Side-chain substitutions in a minibinder against a DUF2147 protein

The target is a DUF2147 domain-containing protein from Azospirillum, or possibly one domain of it: MTASPASAAPQDAFGVWLTANREAAIEVQPCGAKACGRLVWYLEKRSGPDAGLDSKNPSPEQRSRRLCGITMLGGFAPTATGWESGWVYDPESGNTYSGTMEPDGPDRLRLRGYVGIPLLGRTEVWTRASADQQRCK

The starting design is a 77-residue minibinder: QTLKDYFTPEDLKEPPIGFSEPGAFYSKFLFLANAKMKKNPTLTKKVFDLLAKNGVKSVEDLDADGHEELYDLVMAA

Predicted structure:
């Protein structure tokens, strides 16, 4: 018996995903019993000395690290249909949110971030990247 | 995007490296709302009441009028 296409499983969240605005790609993968995600490509729009750097990071010693390759999703614990109780780091603001991930068919991922309590949140729908997806060097 | 009209372009002097440009404005508001609600149980109750009135469970599901009311509640507090 094969799984229904309408049935999501936590492993369906693995792979490379384009954000809703298609300006970044995140690779989601197992990290022990949890899931995590790395920023593997993004459209650089900044100019000047901070371009390419994680300059808004709240930790001064992390501000010179390159954005490419940072872990920006982590700590996600599995559920029957996806992942919960993770964190999501936004390098644009330097803020970290609580998060969930829920696969929505083979090519969509619902990524939700929230601040404090779940009602203060926002959902993005990410799409699975093609095999040709450009990656950071 | 409904909250975009309450923050000026000068709030973003450099283009953000964002995964969603409207999300950057919305996230800034969410942090403000959370900070005020932690210190103000009356505001917290008003926000829950607004969600219940609109039949939604999260602020992101409010329509434009609901978001304007939410903005007014938070900014007035």
């Amino acid at each position: 018996m094969t799984a229904s296409p309408a049935s999501a499983a936590p492993q369906d969240a693995f792979g490379v995903w384009l954000t809703a605005n298609r300006e970044a790609a995140i690779e989601v993968q197992p990290c022990g019993a949890k899931a995590c995600g790395r920023l593997v490509w993004y459209l650089e729009k900044r100019s000047g000395p901070d371009a390419g750097l994680d300059s808004k990071n709240p930790s001064p010693e992390q501000r010179s690290r390159r954005l490419c390759g940072i872990t920006m999703l982590g700590g996600f614990a599995p559920t029957a249909t996806g992942w919960e109780s993770g964190w999501v780091y936004d390098p644009e603001s330097g803020n970290t949110y609580s998060g969930t991930m829920e696969p929505d068919g083979p090519d969509r991922l619902r990524l939700r971030g929230y601040v404090g309590i779940p009602l203060l949140g926002r959902t993005e729908v990410w799409t699975r990247a093609s095999a040709d997806q450009q990656r950071c060097k | 995007q409904t909250l975009k009209d309450y923050f000026t372009p000068e709030d973003l002097k450099e283009p953000p490296i964002g995964f969603s440009e409207p999300g950057a404005f919305y996230s800034k508001f969410l942090f403000l709302a959370n900070a005020k609600m932690k210190k103000n149980p009356t505001l917290t109750k008003k926000v829950f009441d607004l969600l219940a009135k609109n039949g939604v469970k999260s602020v992101e599901d409010l329509d434009a009028d609901g978001h304007e009311e939410l903005y007014d509640l938070v900014m007035a507090a």

The site spans several target strands and their adjoining loops. Val115, Ile117, Leu119 and Leu120 form a hydrophobic stretch near Tyr97, while Arg112, Arg122 and Glu124 supply charge. All structures and affinity changes here are predictions, with no experimental measurements behind them. Each step makes substitutions in the template, meaning the best binder so far.

What does Leu12→Ala/Phe19→Ser do? Binder Leu12 has no lasting target contact, and loop residue Phe19 only grazes the target's Thr19, Ala20, Asn21 and Glu124. Predicted affinity is about unchanged, so the template stays. The binder shifts, with Ser19 brushing target Asn21 and Glu92 and Ala12 still unengaged. Neither original side chain seems to contribute much here.

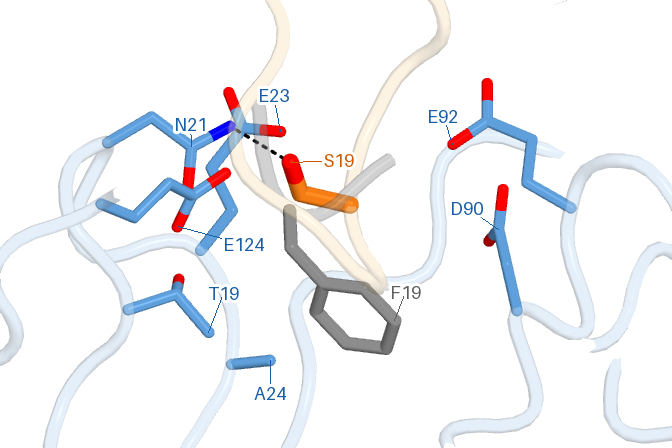
Phe19→Ser near target Asn21 and Glu92, with the old side chain gray, the new one orange and target residues blue. These views use one predicted model apiece and draw its polar contacts as dashes; the text goes by what most predictions agree on, which may be fewer bonds.

How does Leu30→Ser/Glu60→Leu fare? Leu30, in the binder's third helix, rests against target Val115, Leu120 and Gly121. Loop residue Glu60 forms a salt bridge with target Arg112 and hydrogen bonds with Thr123. Predicted affinity decreases sharply, and the pair is dropped. No reliable binding arrangement emerges, plausibly because a hydrophobic contact and a charge pair disappear together.

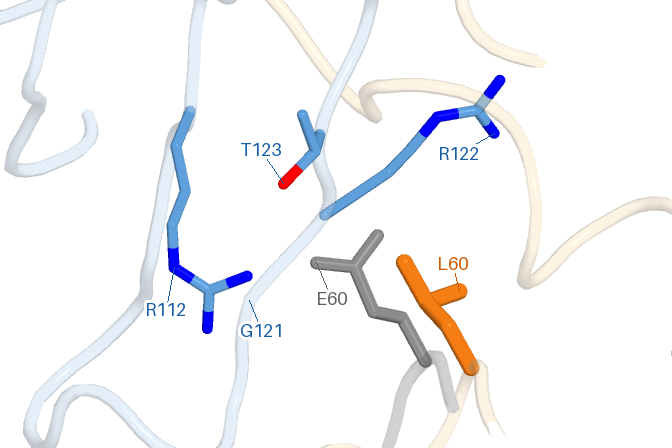
Glu60→Leu laid onto the template's pose, beside target Arg112, Arg122 and Thr123.

What about Asp11→Ala/Leu51→Ala? Binder Asp11 makes no persistent contact, while Leu51, in the fourth helix, leans on target Leu119. Predicted affinity increases, and this becomes the template. Ala51 hardly reaches Leu119, but the binder moves and its Phe48 meets target Ile117. A smaller side chain may let the helix settle differently, though either substitution could be responsible.

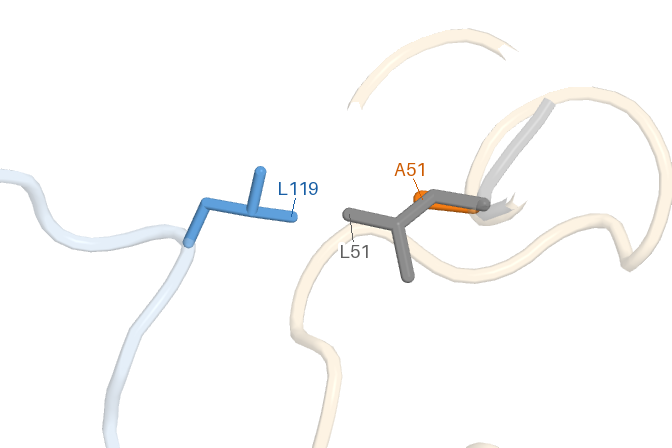
Leu51→Ala beside target Leu119.

Does Pro15→Val/Phe31→Leu make a difference? Loop residue Pro15 touches target Glu124, and Phe31, in the third helix, covers target Asn95, Tyr97 and Val115. Predicted affinity holds roughly level, leaving the template in place. Val15 makes a backbone hydrogen bond to target Arg122. Leu31 loses Tyr97 but keeps its other partners, suggesting that another sizeable hydrophobic residue can serve here.

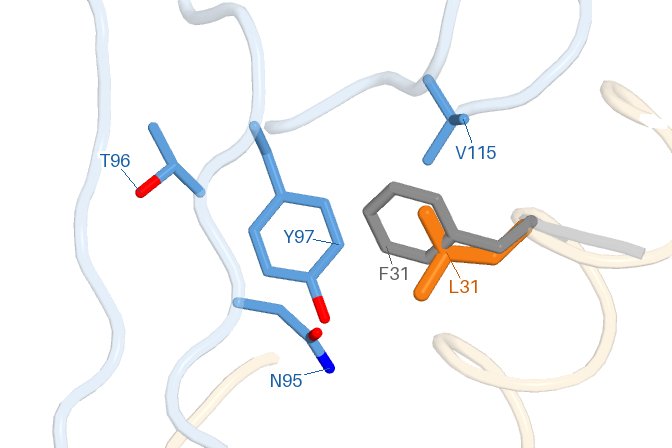
Phe31→Leu beside target Asn95, Tyr97 and Val115.

What follows from Leu12→Ala/Glu14→Arg? In this template, both binder residues hydrogen-bond to target Arg122 through their backbones. The result is an increase in predicted affinity, and both substitutions carry forward. Arg14 keeps its bond, and binder Ala11 gains one as Ala12 lets go. Binder Pro15 and Phe19 also reach target Asn21 and Tyr42, respectively. Arg14 forms no salt bridge, so the pair may act by reseating the loop.

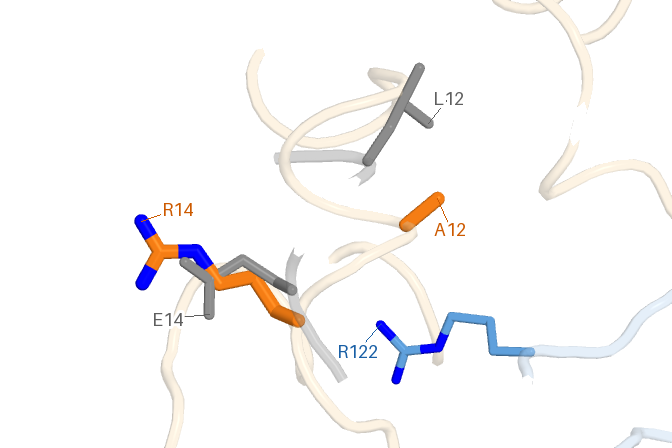
Leu12→Ala/Glu14→Arg beside target Arg122.

How does the site respond to Ile17→Phe? This binder loop residue lies against target Val88 and Trp126. There is little change in predicted affinity, and isoleucine stays. The ring additionally reaches target Asp90, Tyr97, Leu111 and Glu124, but touching more residues evidently need not improve a design.

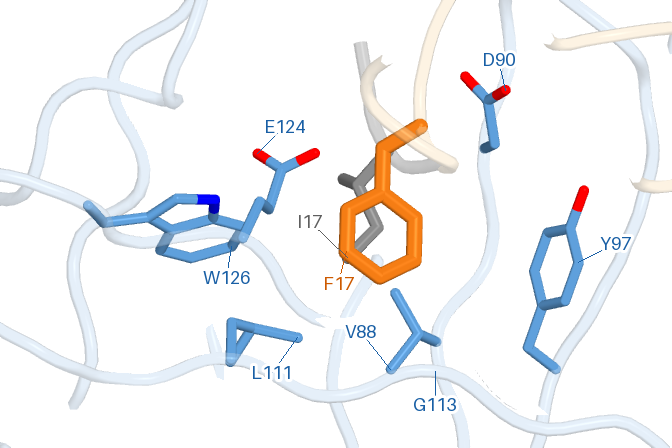
Ile17→Phe among target Val88, Tyr97, Leu111 and Trp126.

What happens with Gly23→Tyr? Gly23, in the binder's third helix, makes a backbone hydrogen bond to target Arg122. Predicted affinity remains about the same, as does the template. The bond disappears and the tyrosine finds no stable partner, so this position appears to matter little.

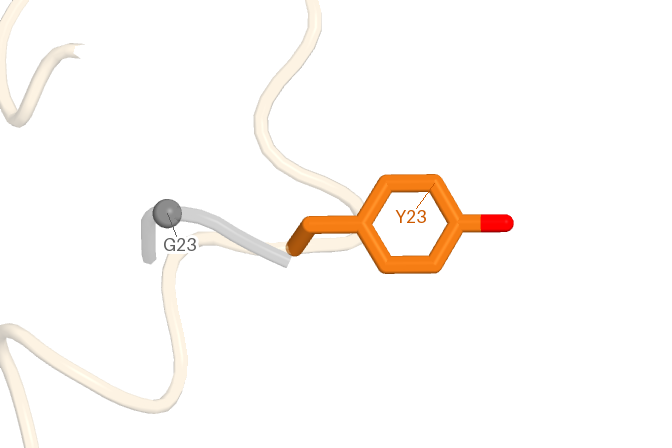
Gly23→Tyr, with the old binder laid onto the new pose and no target residue close enough to draw.

And Phe31→Asn? The binder's ring spans target Asn95, Tyr97 and Val115. Predicted affinity decreases, so phenylalanine is retained. Asn31 reaches only Val115, and binder Ser27 loses its hydrogen bond to Tyr97. That bond also vanishes in the tolerated leucine variant, so the likelier cost is putting a small polar group on a largely hydrophobic surface.

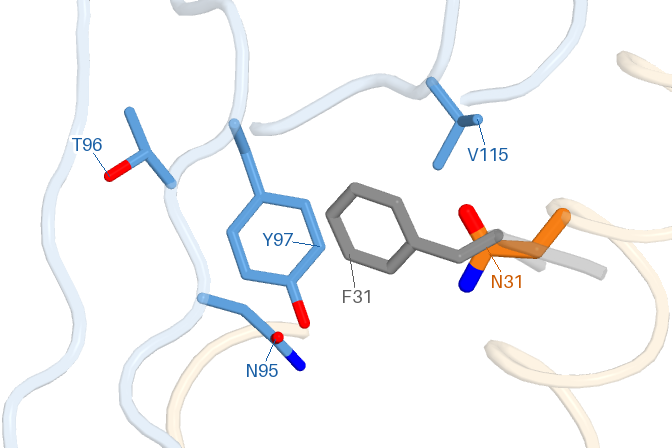
Phe31→Asn beside target Asn95, Tyr97 and Val115.

Where does Phe31→Ala/Phe48→Tyr lead? This step alters the same ring along with Phe48, which sits in the fourth helix against target Ile117 and Leu119. A large decrease in predicted affinity rules the pair out. Tyr48 keeps those partners, but Ala31 has no lasting contact and binder Ser27 parts from target Tyr97. This fits a need for hydrophobic bulk at position 31, although the added hydroxyl at 48 may also cost something.

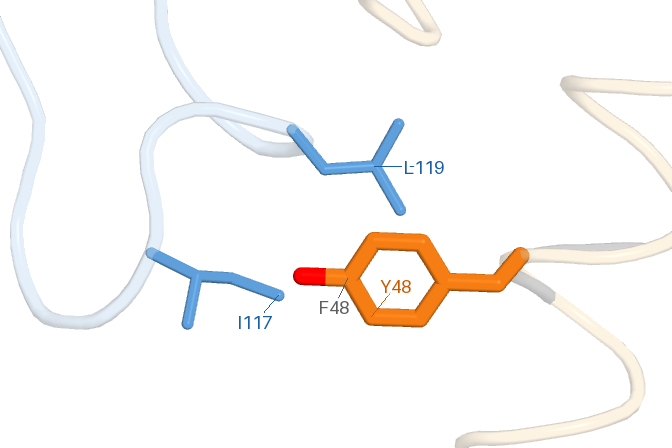
Phe48→Tyr beside target Ile117 and Leu119, with the old binder laid onto the new pose.

What is the effect of Leu30→His? The binder's leucine nestles against target Val115 and Leu120. Predicted affinity decreases, and the template stands. Histidine touches both and adds target Gly121, but binder Asn34 and Met37 lose contact with Leu120. The polar ring probably suits this hydrophobic patch less well than leucine does.

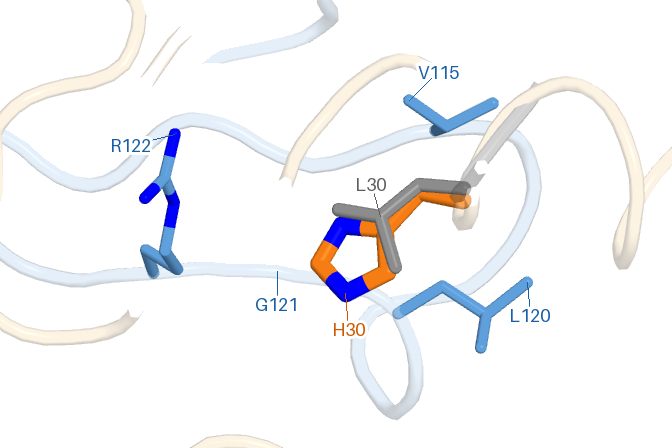
Leu30→His beside target Val115, Leu120 and Gly121.

How about Phe19→Glu? Binder Phe19 now lies against target Tyr42, Pro91 and Glu92, with a backbone hydrogen bond to the last. Predicted affinity increases, and Glu19 joins the template. It only skims Glu92, while binder Ile17 gains contact with target Asp90. These contacts do not readily explain the gain, especially with an acid placed near another acid.

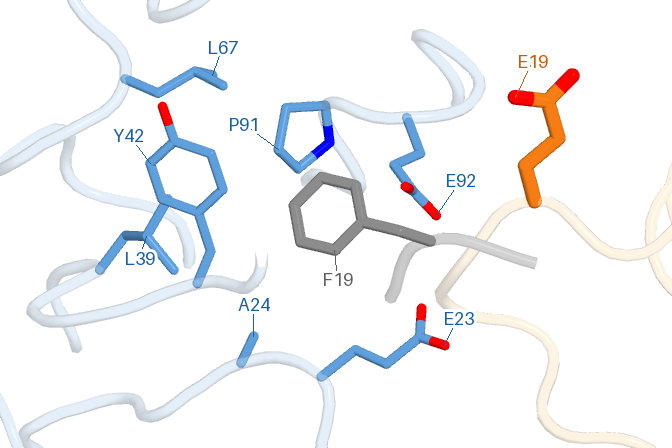
Phe19→Glu near target Tyr42, Pro91 and Glu92.

What comes of Tyr26→Gln/Val59→Tyr? Tyr26, in the third helix, rests on target Arg122. Loop residue Val59 touches target Leu119 and Leu120 and shares a backbone hydrogen bond with Leu119. Predicted affinity decreases steeply, and neither is kept. In the shifted complex, Gln26 meets target Tyr97 and Val115, while Tyr59 retains the bond but loses its packing against Leu119. A bulky ring may fit poorly there, though losing Tyr26 could matter as much.

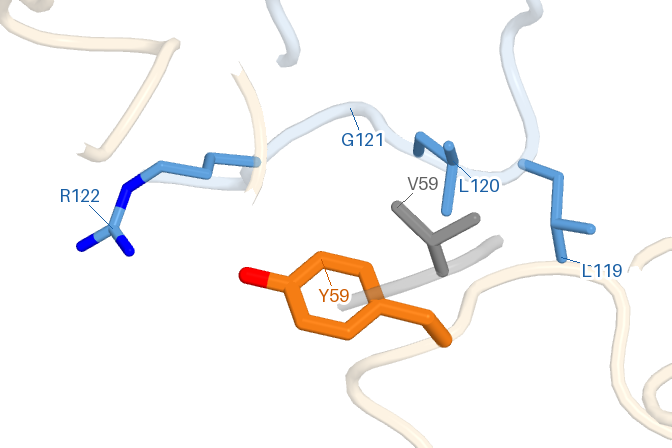
Val59→Tyr beside target Leu119 and Leu120.

What does Ser58→Asp/Glu60→Asp do to that binder loop? Ser58 hydrogen-bonds to target Arg112 and the backbones of Leu119 and Gly121, while Glu60 engages target Arg112, Arg122 and Thr123. Predicted affinity decreases greatly, so the template is unchanged. Asp58 takes over the salt bridge to Arg112 but lacks serine's bonds to the target backbone, and the shorter Asp60 touches only Arg122. Charge alone apparently cannot replace this hydrogen-bond geometry.

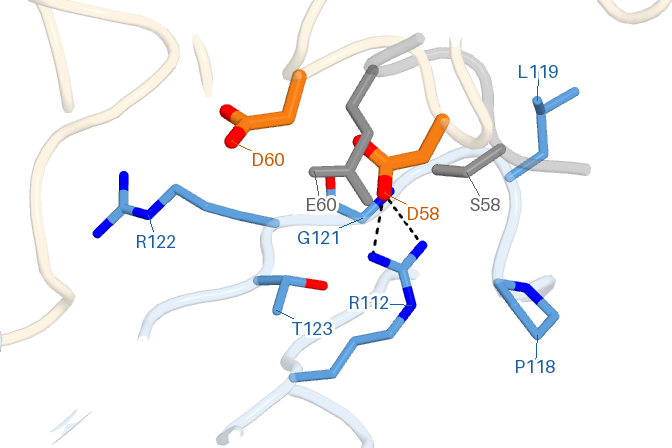
Ser58→Asp/Glu60→Asp near target Arg112, Leu119, Arg122 and Thr123.

How does Tyr26→Leu/Val59→Glu compare? Again, Tyr26 starts against target Arg122, and Val59 against target Leu119 and Leu120. The decrease in predicted affinity is large, and the pair is set aside. The binder shifts, with Leu26 touching a broader area that includes target Tyr97 and Arg122, while Glu59 keeps only its backbone bond. A carboxylate is probably a poor neighbor for the leucines, but the two substitutions cannot be separated.

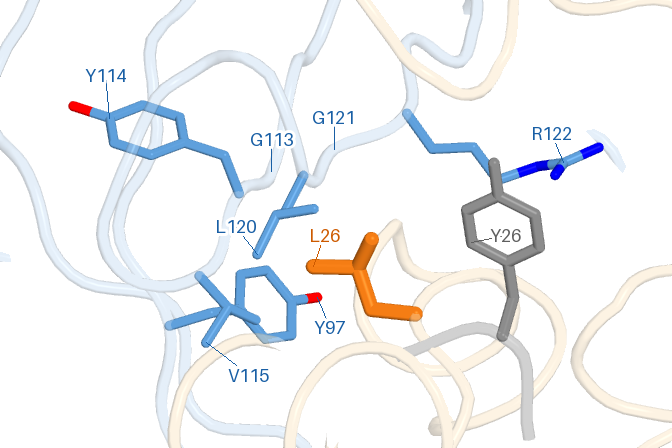
Tyr26→Leu near target Tyr97, Tyr114 and Arg122, with the old binder laid onto the new pose.

What happens to the third helix with Leu30→Phe/Ala33→Ile? Leu30 contacts target Val115 and Leu120, and Ala33 just brushes Leu120. Predicted affinity decreases markedly, and both are discarded. Phe30 adds target Gly121 and Ile33 presses on Leu120, but the binder moves and its residues 15 to 17 lose contacts. The combined bulk may push it out of position.

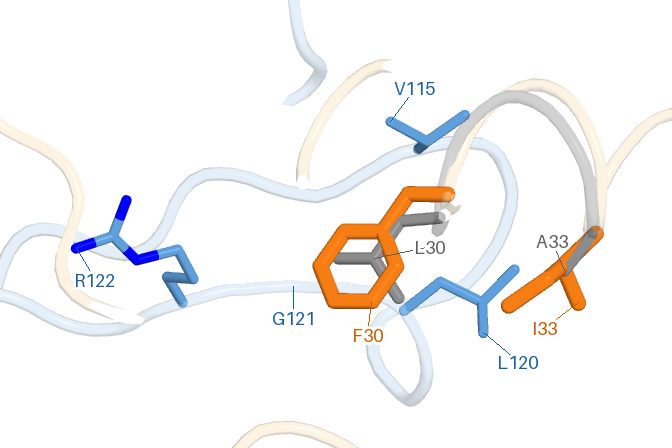
Leu30→Phe/Ala33→Ile beside target Val115, Leu120 and Gly121.

Does Pro16→Leu change anything? This binder loop proline sits against target Arg122 and Glu124. Predicted affinity increases, making this the template. Leu16 reaches target Tyr97 and Gly113 and bonds to Glu124 through its backbone, while binder Gly18 gains a bond to target Asn21. Unlike proline, leucine offers a backbone NH and more freedom, which may help the loop fit and outweigh the hydrogen bonds lost at binder Ser58 and Glu60.

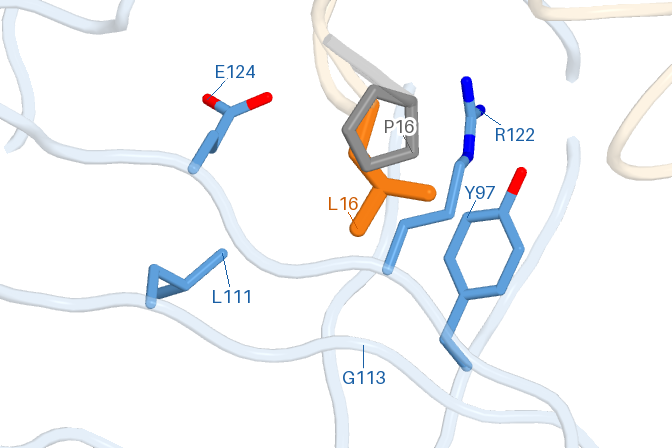
Pro16→Leu among target Tyr97, Gly113, Arg122 and Glu124.

What about Glu60→Tyr? The binder's glutamate pairs with target Arg112, touches Arg122 and hydrogen-bonds to the Thr123 backbone. Predicted affinity decreases, so glutamate stays. Tyrosine lies along target Leu120, Gly121 and Arg122 but makes neither polar interaction, suggesting that packing cannot replace a well-placed carboxylate.

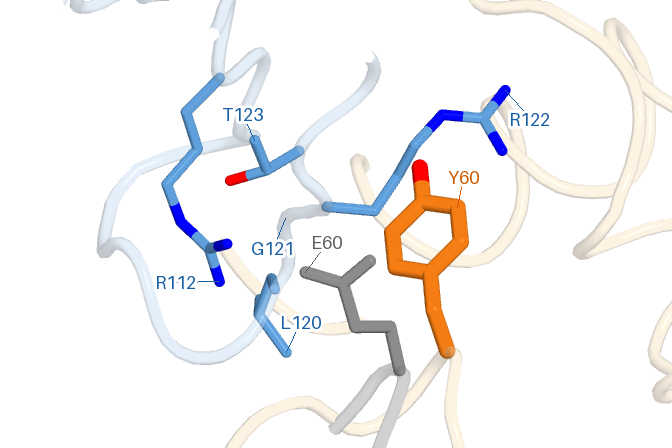
Glu60→Tyr near target Arg112, Leu120, Arg122 and Thr123.

The best design of the series carries Asp11→Ala/Leu12→Ala/Glu14→Arg/Pro16→Leu/Phe19→Glu/Leu51→Ala. Its predicted affinity is far above that of the start, and its interface is modelled with confidence. Its sequence is: QTLKDYFTPEAAKRPLIGESEPGAFYSKFLFLANAKMKKNPTLTKKVFDLAAKNGVKSVEDLDADGHEELYDLVMAA

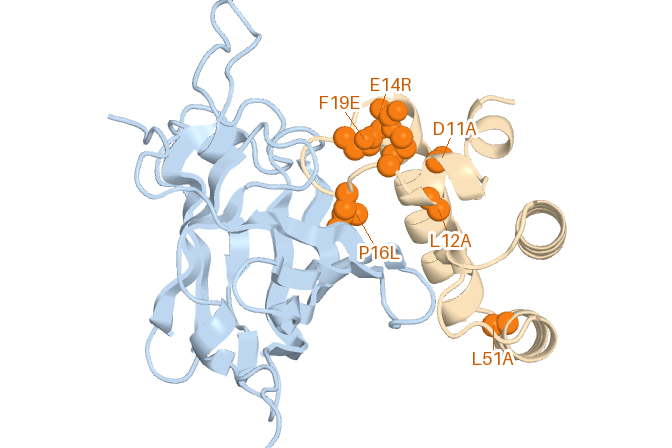
The final complex, with the target pale blue, the binder pale orange and side chains that differ from the start as orange spheres.

For this target, the predictions favor closely fitted hydrophobic groups over the stretch from Val115 to Leu120. On the binder, that means leucine at 30 and a large nonpolar residue such as phenylalanine at 31, supported by Asn34, Met37 and Phe48. They also favor a Ser58, Val59 and Glu60 loop, which bonds to the target backbone and brings a long acidic side chain to target Arg112. The evidence for binder Ser58, Val59 and Tyr26 comes only from paired substitutions.

Binder residues 11 to 18 contribute backbone hydrogen bonds, notably to target Arg122 and Glu124, with leucine preferred over proline at 16 and either isoleucine or phenylalanine accepted at 17. The predictions argue against polar residues at binder positions 30 and 31, added bulk at 30 and 33 together, replacing Tyr26 and Val59 together, and shortening or removing the acid at 60.